Scientist: The target is a Fis family transcriptional regulator from Paraburkholderia: MALDAGKCDPNMACQIQINQLPDMPNKKNSRSMRRPTAGSHAKSLFLPMPRNEAADLALRARIALERLRNGEADRPLINLVSQVVIIAGFITRAGHGKLDIGEIECVERGLGEVLAEADSSGVWNVPDSLIEGLTTVINEYDRQLCVTRMEIVVRASDHLGKLVNLAAQDTRTDDSHLQVAR

The starting design is a 72-residue minibinder: NTEQDDKIYYALMTKAIARTDKKSEEYKEQKKLRKELAAIMQKPEKSEADLQRKREILKEFMKAVRQAEAEA

Co-folded model of the target and the binder:
């Protein structure tokens, strides 16, 4: 069922959960952060995340990248960096990025190619050009975490959560699914 | 091969569709393939035929992406 749970390196599991878990009861966090109350919650939404937290997230992304450079690509690593790239793209579209969005989109496409090929053949081929693009995007992600107010980062995390859960909504009106030509 | 892993690919498919000309045949194909993947993802048990169809969907989707880029 959970393919890699029993075989996961503890560092791998942490990396996966970090990108999934800026939103662990995410609805609560969203609601908390979006409903101003007296006290520190309102101030934290207008500030970047604590510096040690930003450094930890960036380090985990850079460790994943280094493992990809060493030929250790697998599904958990590619999923982790894909989430980083999606988050960085959202923050960039929200006006807090310095990269051209087309450069981030090129990396998104390359990650899709890797996942599609690996799913059919079992071969995790990560081209050098994709490694270079990932390096550029992860450097930008690191910068974004240091300077982007938490409200935007929370929205990016919510966006990722909606994207990953949209499949459940996509099949609710599946009359058109019966008409798919094969 | 878990539901979580498919969800990341589903997210990447959604991003690729957003980049594709909505009037193109490739856009229509991409959306159909994404819906078909979603249907497989939601099955409580997946047959070997389902898993094989998933692999085909992923390949067909990336082919449609490349075709759309070549036409742009």
């Amino acid at each position: 069922m959970a393919l890699d749970a029993g075989k996961c390196d503890p560092n791998m599991a942490c990396q996966i959960q970090i990108n999934q878990l800026p939103d662990m009861p995410n609805k609560k966090n969203s609601r908390s952060m979006r409903r101003p109350t007296a006290g520190s919650h309102a101030k934290s939404l207008f500030l970047p995340m604590p510096r040690n937290e930003a450094a930890d997230l960036a380090l985990r992304a850079r460790i994943a990248l280094e493992r990809l450079r060493n030929g250790e690509a697998d599904r958990p690593l590619i999923n982790l960096v894909s989430q980083v790239v999606i988050i960085a793209g959202f923050i960039t579209r929200a006006g807090h990025g310095k990269l051209d969005i087309g450069e981030i989109e090129c990396v998104e496409r390359g990650l899709g190619e890797v996942l599609a090929e690996a799913d059919s053949s079992g071969v995790w081929n990560v081209p050098d050009s994709l490694i270079e693009g990932l390096t550029t995007v992860i450097n930008e992600y690191d910068r974004q975490l240091c300077v982007t107010r938490m409200e935007i980062v929370v929205r990016a995390s919510d966006h990722l959560g909606k994207l990953v859960n949209l499949a459940a909504q996509d099949t609710r009106t599946d009359d058109s699914h019966l008409q798919v030509a094969r | 091969n878990t539901e979580q892993d498919d969800k990341i690919y589903y997210a990447l498919m959604t991003k690729a569709i957003a980049r594709t000309d909505k009037k193109s045949e490739e856009y229509k194909e991409q959306k159909k393939l994404r819906k078909e993947l979603a249907a497989i993802m939601q099955k409580p048990e997946k047959s070997e035929a389902d898993l094989q169809r998933k692999r085909e969907i992923l390949k067909e989707f990336m082919k449609a992406v490349r075709q759309a880029e070549a036409e742009a």

How does it sit on the target?

Colleague: All structures and binding effects here are computed, not measured. The binder's first helix lays Ile8, Tyr9 and Leu12 against the target's helices, and its Tyr10, Ala11 and Thr14 meet the stretch from target Leu163 to Asp170. Its second helix touches target Ala167, and its third runs along a largely charged surface from target Arg109 to Ser120.

Scientist: Is the interaction likely to be reinforced by Lys15Thr+Arg34Tyr?

Colleague: No, it is likely to be badly undermined. Thr15 hydrogen-bonds to target Glu108 but loses the lysine's contact with target Leu163, while Tyr34 settles against target Leu166. The binder shifts, and its Tyr10 loses a hydrogen bond to target Asp170. Neither change can be blamed alone, and both are dropped.

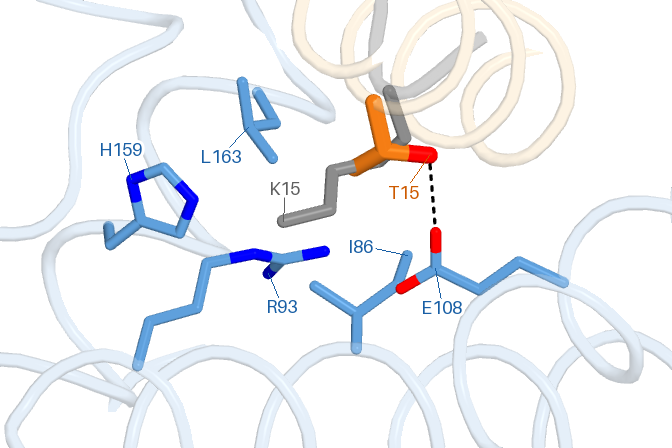
Lys15Thr is shown with the old side chain gray, the new one orange, and target residues including Glu108 and Leu163 blue. Only one of the repeated predictions is pictured each time, with dashes for its possible hydrogen bonds; only those that persist from model to model count as bonds in the text.

Scientist: I'm deciding whether to order Arg55Lys. Does it bind better or worse than the starting design?

Colleague: Neither, it is predicted to be about the same. Lysine keeps a positive charge beside target Asp119 but no longer touches target Ser120, and binder Lys54 loses its salt bridge to that aspartate. The starting design remains the current lead.

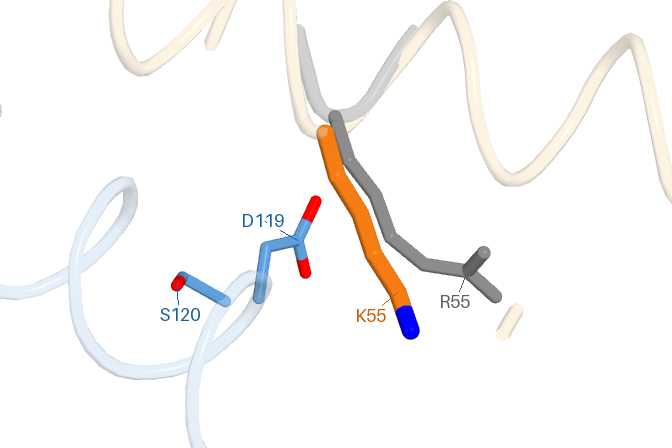
Arg55Lys is shown with target Asp119 and Ser120.

Scientist: Would Gln4Gly strengthen the binder's grip?

Colleague: Yes, the modelled grip is stronger, and this becomes the current lead. The glutamine has no lasting contact with the target, and glycine only grazes target Asn79, so the contacts don't explain the gain.

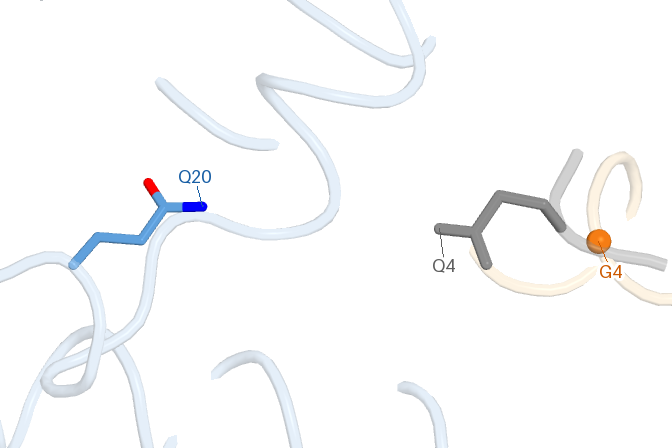
Gln4Gly is shown with target Gln20.

Scientist: What's the likely effect of Leu58Lys?

Colleague: A predicted gain in binding. Like the leucine, this third-helix lysine rests against target Ala116 and Asp119, but it also forms a salt bridge with the aspartate, while binder Lys54 loses its own. A hydrocarbon stem with a positive tip probably suits a spot that is partly nonpolar and partly acidic. The current lead now carries Gly4 and Lys58.

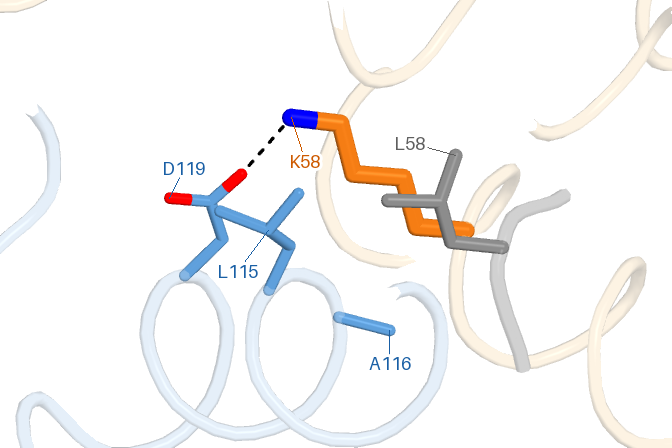
Leu58Lys is shown with target Leu115, Ala116 and Asp119.

Scientist: Is Gln42Val likely to reinforce the interaction?

Colleague: No, it is expected to leave it as is. This second-helix glutamine hydrogen-bonds to target Thr171 and the backbone of target Ala167 and Ala168, whereas valine simply leans on the threonine. Those bonds may gain little in competition with water. Gln42 stays.

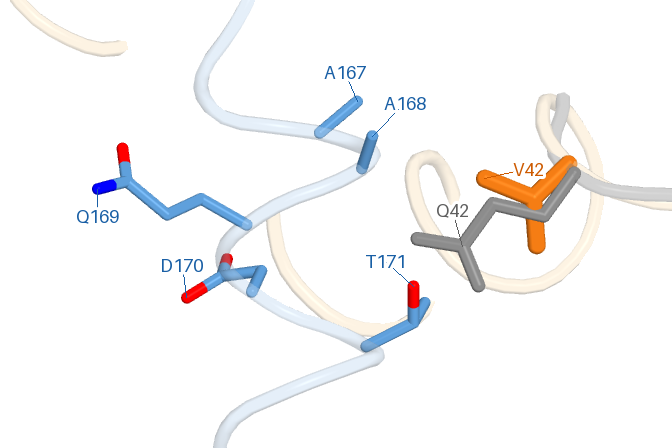
Gln42Val is shown with target Ala167 through Thr171.

Scientist: If I order Ile8Val, should I expect better or worse binding than the current lead?

Colleague: Neither, computed binding is about the same. Valine is one carbon smaller but still touches target Asn79 and Gln83, which may be all this position needs. Ile8 is retained.

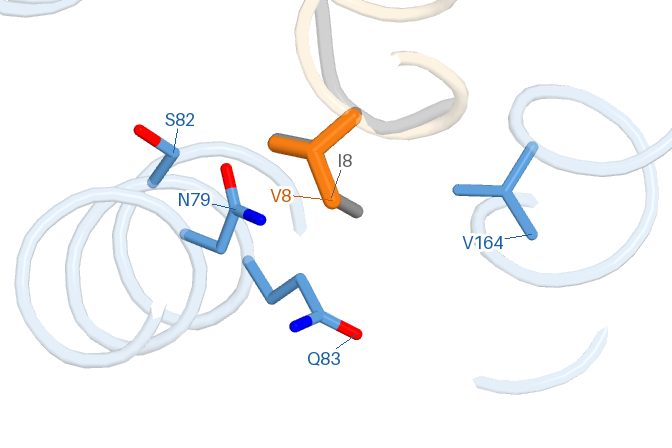
Ile8Val is shown with target Asn79, Ser82, Gln83 and Val164.

Scientist: Would Lys15Arg tighten the hold on the target?

Colleague: No, predicted binding stays roughly where it is. Lysine lies against target Glu108, while arginine forms salt bridges with target Glu105 and Glu108 and reaches target Leu163. However, its charge is still close to target Arg93, and binder Leu12 loses contact with target Glu108. These effects may cancel, and Lys15 stays.

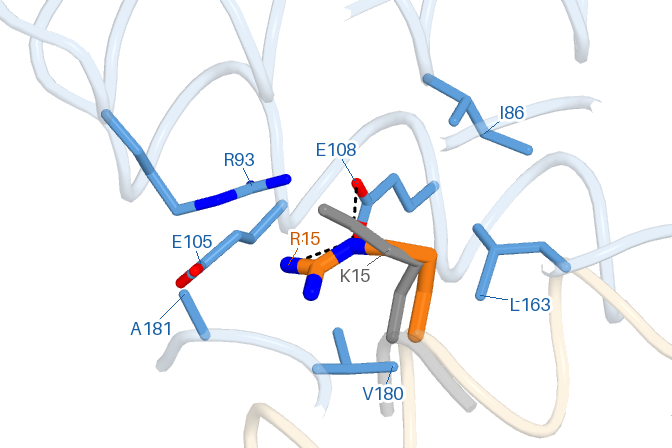
Lys15Arg is shown with target residues including Arg93, Glu105, Glu108 and Leu163.

Scientist: What is Asn1His likely to do?

Colleague: It is predicted to make no real difference. Neither residue holds a stable target contact from this loop at the binder's tip. Binder Asp5 loses its salt bridge to target Arg75 at no evident cost, and the change is not kept.

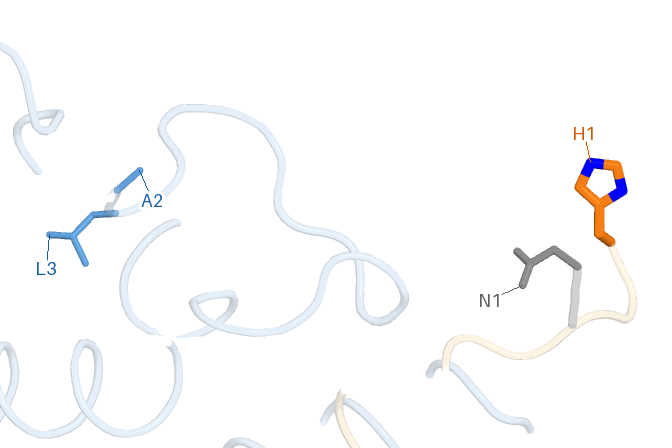
Asn1His is shown with target Ala2 and Leu3.

Scientist: Is the interaction likely to be reinforced by Leu12Ile+Ile17Val?

Colleague: No, it is predicted to be much weaker. Binder Leu12 touches target Glu108 and Leu111, and isoleucine trades the latter for target Gly112. The binder moves, its Thr14 leaves target Leu163, and its Arg19 loses a salt bridge to target Glu108. Binder position 17 has no persistent target contact either way, so branching near the backbone at position 12 is the likelier problem, though this round cannot separate the changes. Both are dropped.

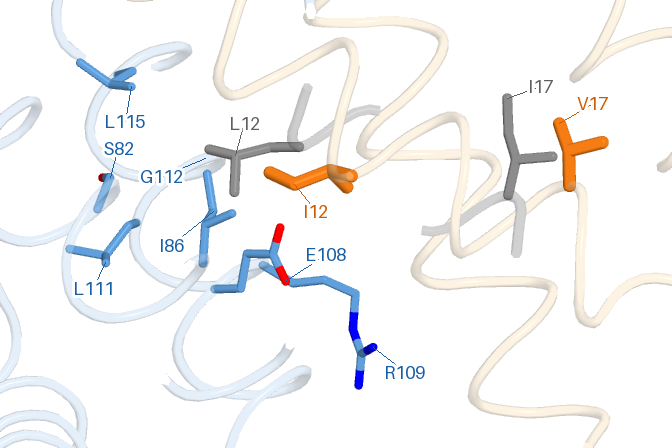
Leu12Ile+Ile17Val is shown with target residues including Ile86, Glu108, Leu111 and Gly112.

Scientist: I'm considering ordering Gly4Gln+Tyr9Phe. Does it bind better or worse than the current lead?

Colleague: Better, predicted binding improves. The restored Gln4 meets target Asn11, where glycine has no regular partner. Phe9 keeps the tyrosine's contacts with target Gly112 and Leu115, a nonpolar patch that may prefer a ring without a hydroxyl. Binder Asp5 also gains contact with target Leu115, binder Ile8 with target Ser82, and binder Asn1 makes a backbone hydrogen bond to target Arg75. Since removing Gln4 helps in an earlier round, Phe9 is a plausible contributor, but it is never tried alone. Both changes join Lys58 in the current lead.

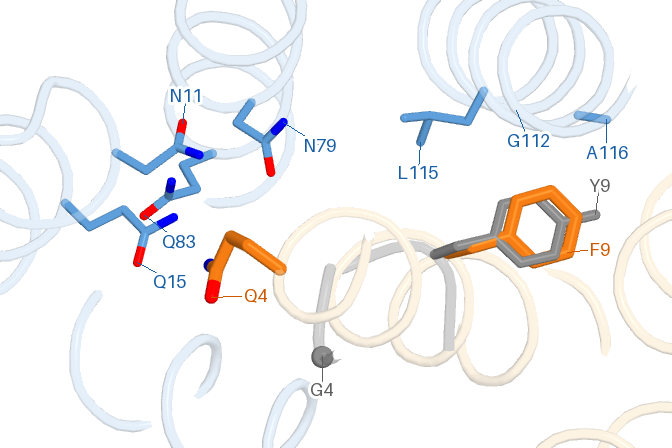
Gly4Gln+Tyr9Phe is shown with the old binder laid onto the new pose, among target residues including Asn11, Gly112 and Leu115.

Scientist: Would Tyr10Phe strengthen the grip?

Colleague: No, modelled binding hardly moves. The ring still lies against target Leu166 and Ala167 but gives up its hydrogen bond to target Asp170, which suggests that the hydroxyl is dispensable. Tyr10 stays.

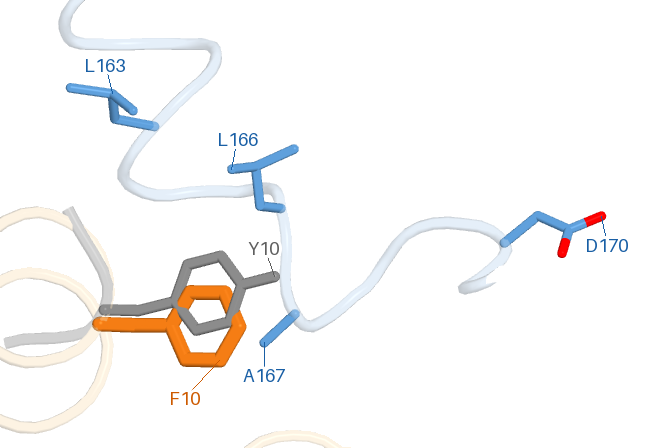
Tyr10Phe is shown with target Leu163, Leu166, Ala167 and Asp170.

Scientist: What's the likely effect of Gln4Met?

Colleague: No real change in predicted binding. Methionine touches target Asp9 and Asn79 in place of target Asn11, apparently an even exchange, and it is not carried forward.

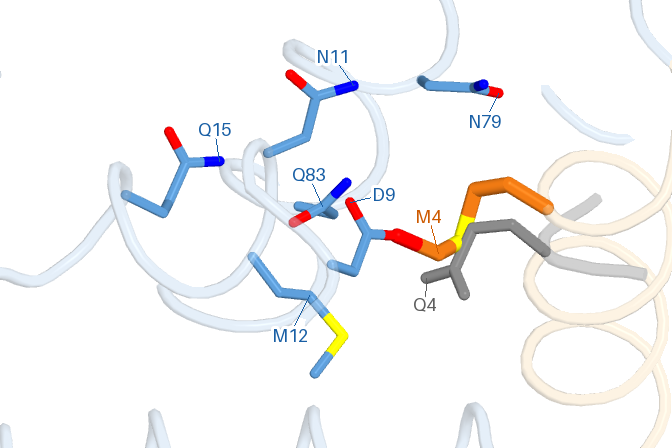
Gln4Met is shown with target residues including Asp9, Asn11 and Asn79.

Scientist: And is Gln4Asp likely to reinforce the interaction?

Colleague: No, the computed interaction is much as before. The shorter aspartate gives up target Asn11 and just brushes target Asn79, while binder Ile8 loses target Ser82. The glutamine's contact therefore seems to matter little, though Gln4 remains.

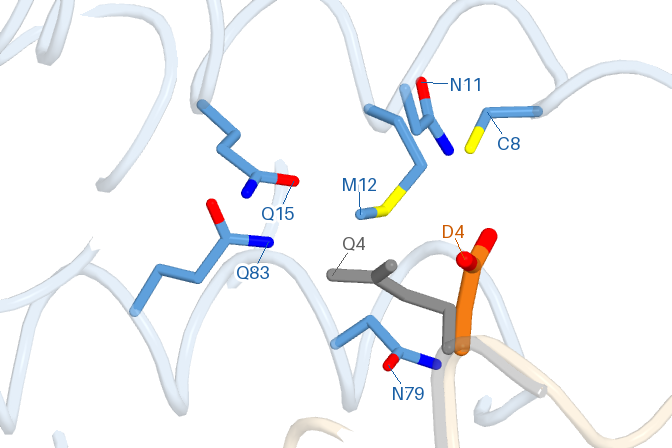
Gln4Asp is shown with target residues including Asn11, Gln15 and Asn79.

Scientist: Suppose I order Lys59Leu. Is it better or worse than the current lead?

Colleague: Neither, it is expected to bind about as well. A salt bridge to target Glu117 gives way to nonpolar contact with target Ala116, and binder Met62 loses touch with target Arg109. The new packing may offset those losses. Lys59 is kept.

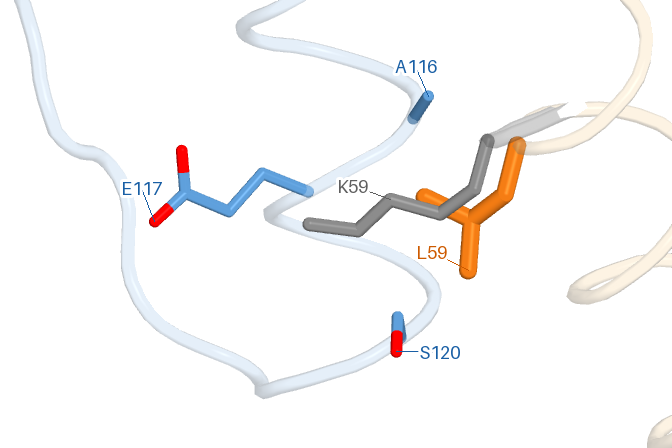
Lys59Leu is shown with target Ala116, Glu117 and Ser120.

Scientist: Would Arg55Gln give a stronger grip?

Colleague: No, the predicted grip is roughly unchanged. Glutamine loses the salt bridge to target Asp119 but preserves the hydrogen bond to its backbone and the packing against it and target Ser120. Charge seems optional here, perhaps because binder Lys58 already pairs with that aspartate. Arg55 stays.

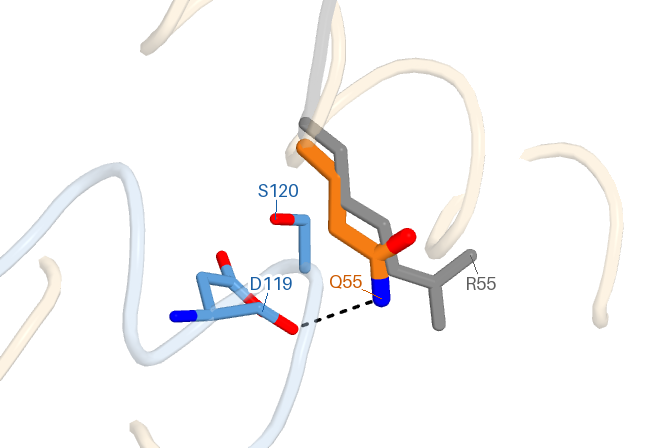
Arg55Gln is shown with target Asp119 and Ser120.

Scientist: What's the likely effect of Leu12Val+Glu69Met?

Colleague: A large predicted loss in binding. In the current lead, Leu12 nestles against target Ile86, Glu108 and Leu111, and binder Glu69 forms a salt bridge with target Arg109. The variant cannot be placed reliably on the target, so its contacts are unknown. Valine may be too short, and methionine cannot supply the charge pair, so either or both could be responsible. Neither is kept.

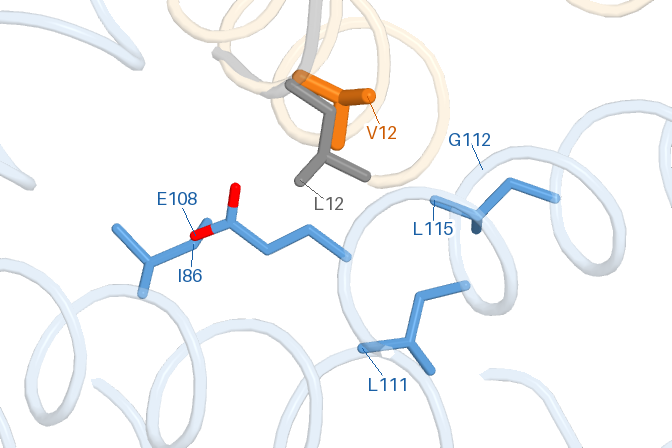
Leu12Val is shown with the variant laid onto the earlier design's pose, among target residues including Ile86, Glu108 and Leu111.

Scientist: Which design comes out best overall?

Colleague: The one that differs from the start by Tyr9Phe+Leu58Lys: NTEQDDKIFYALMTKAIARTDKKSEEYKEQKKLRKELAAIMQKPEKSEADLQRKREIKKEFMKAVRQAEAEA

It is predicted to bind far better than the starting design, and its interface is modelled with confidence.

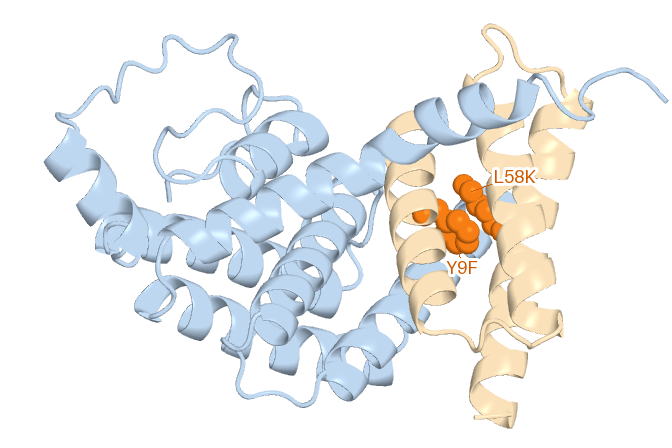
The whole final complex is shown with the target pale blue, the binder pale orange, and the side chains that differ from the start as orange spheres.

Scientist: So what does this target want from a binder?

Colleague: The predictions favor a nonpolar face on the binder's first helix: leucine at position 12 against target Ile86 and Leu111, phenylalanine at 9 against target Gly112 and Leu115, either tyrosine or phenylalanine at 10, and isoleucine or valine at 8. At binder position 15, lysine and arginine serve equally beside target Glu108.

On the third helix, they favor lysine at 58, where it both packs and pairs with target Asp119. The best design also keeps Arg66 against target Glu113 and Glu69 against target Arg109, though neither pair is tested alone. Binder positions 1, 42, 55 and 59 tolerate the changes tried, and position 4 shows no consistent preference.

The predictions argue against a beta-branched residue at 12, threonine at 15 with tyrosine at 34, and removing the acid at 69. Those cautions all come from paired changes, but each pair either shifts the binder or leaves it with no reliable placement.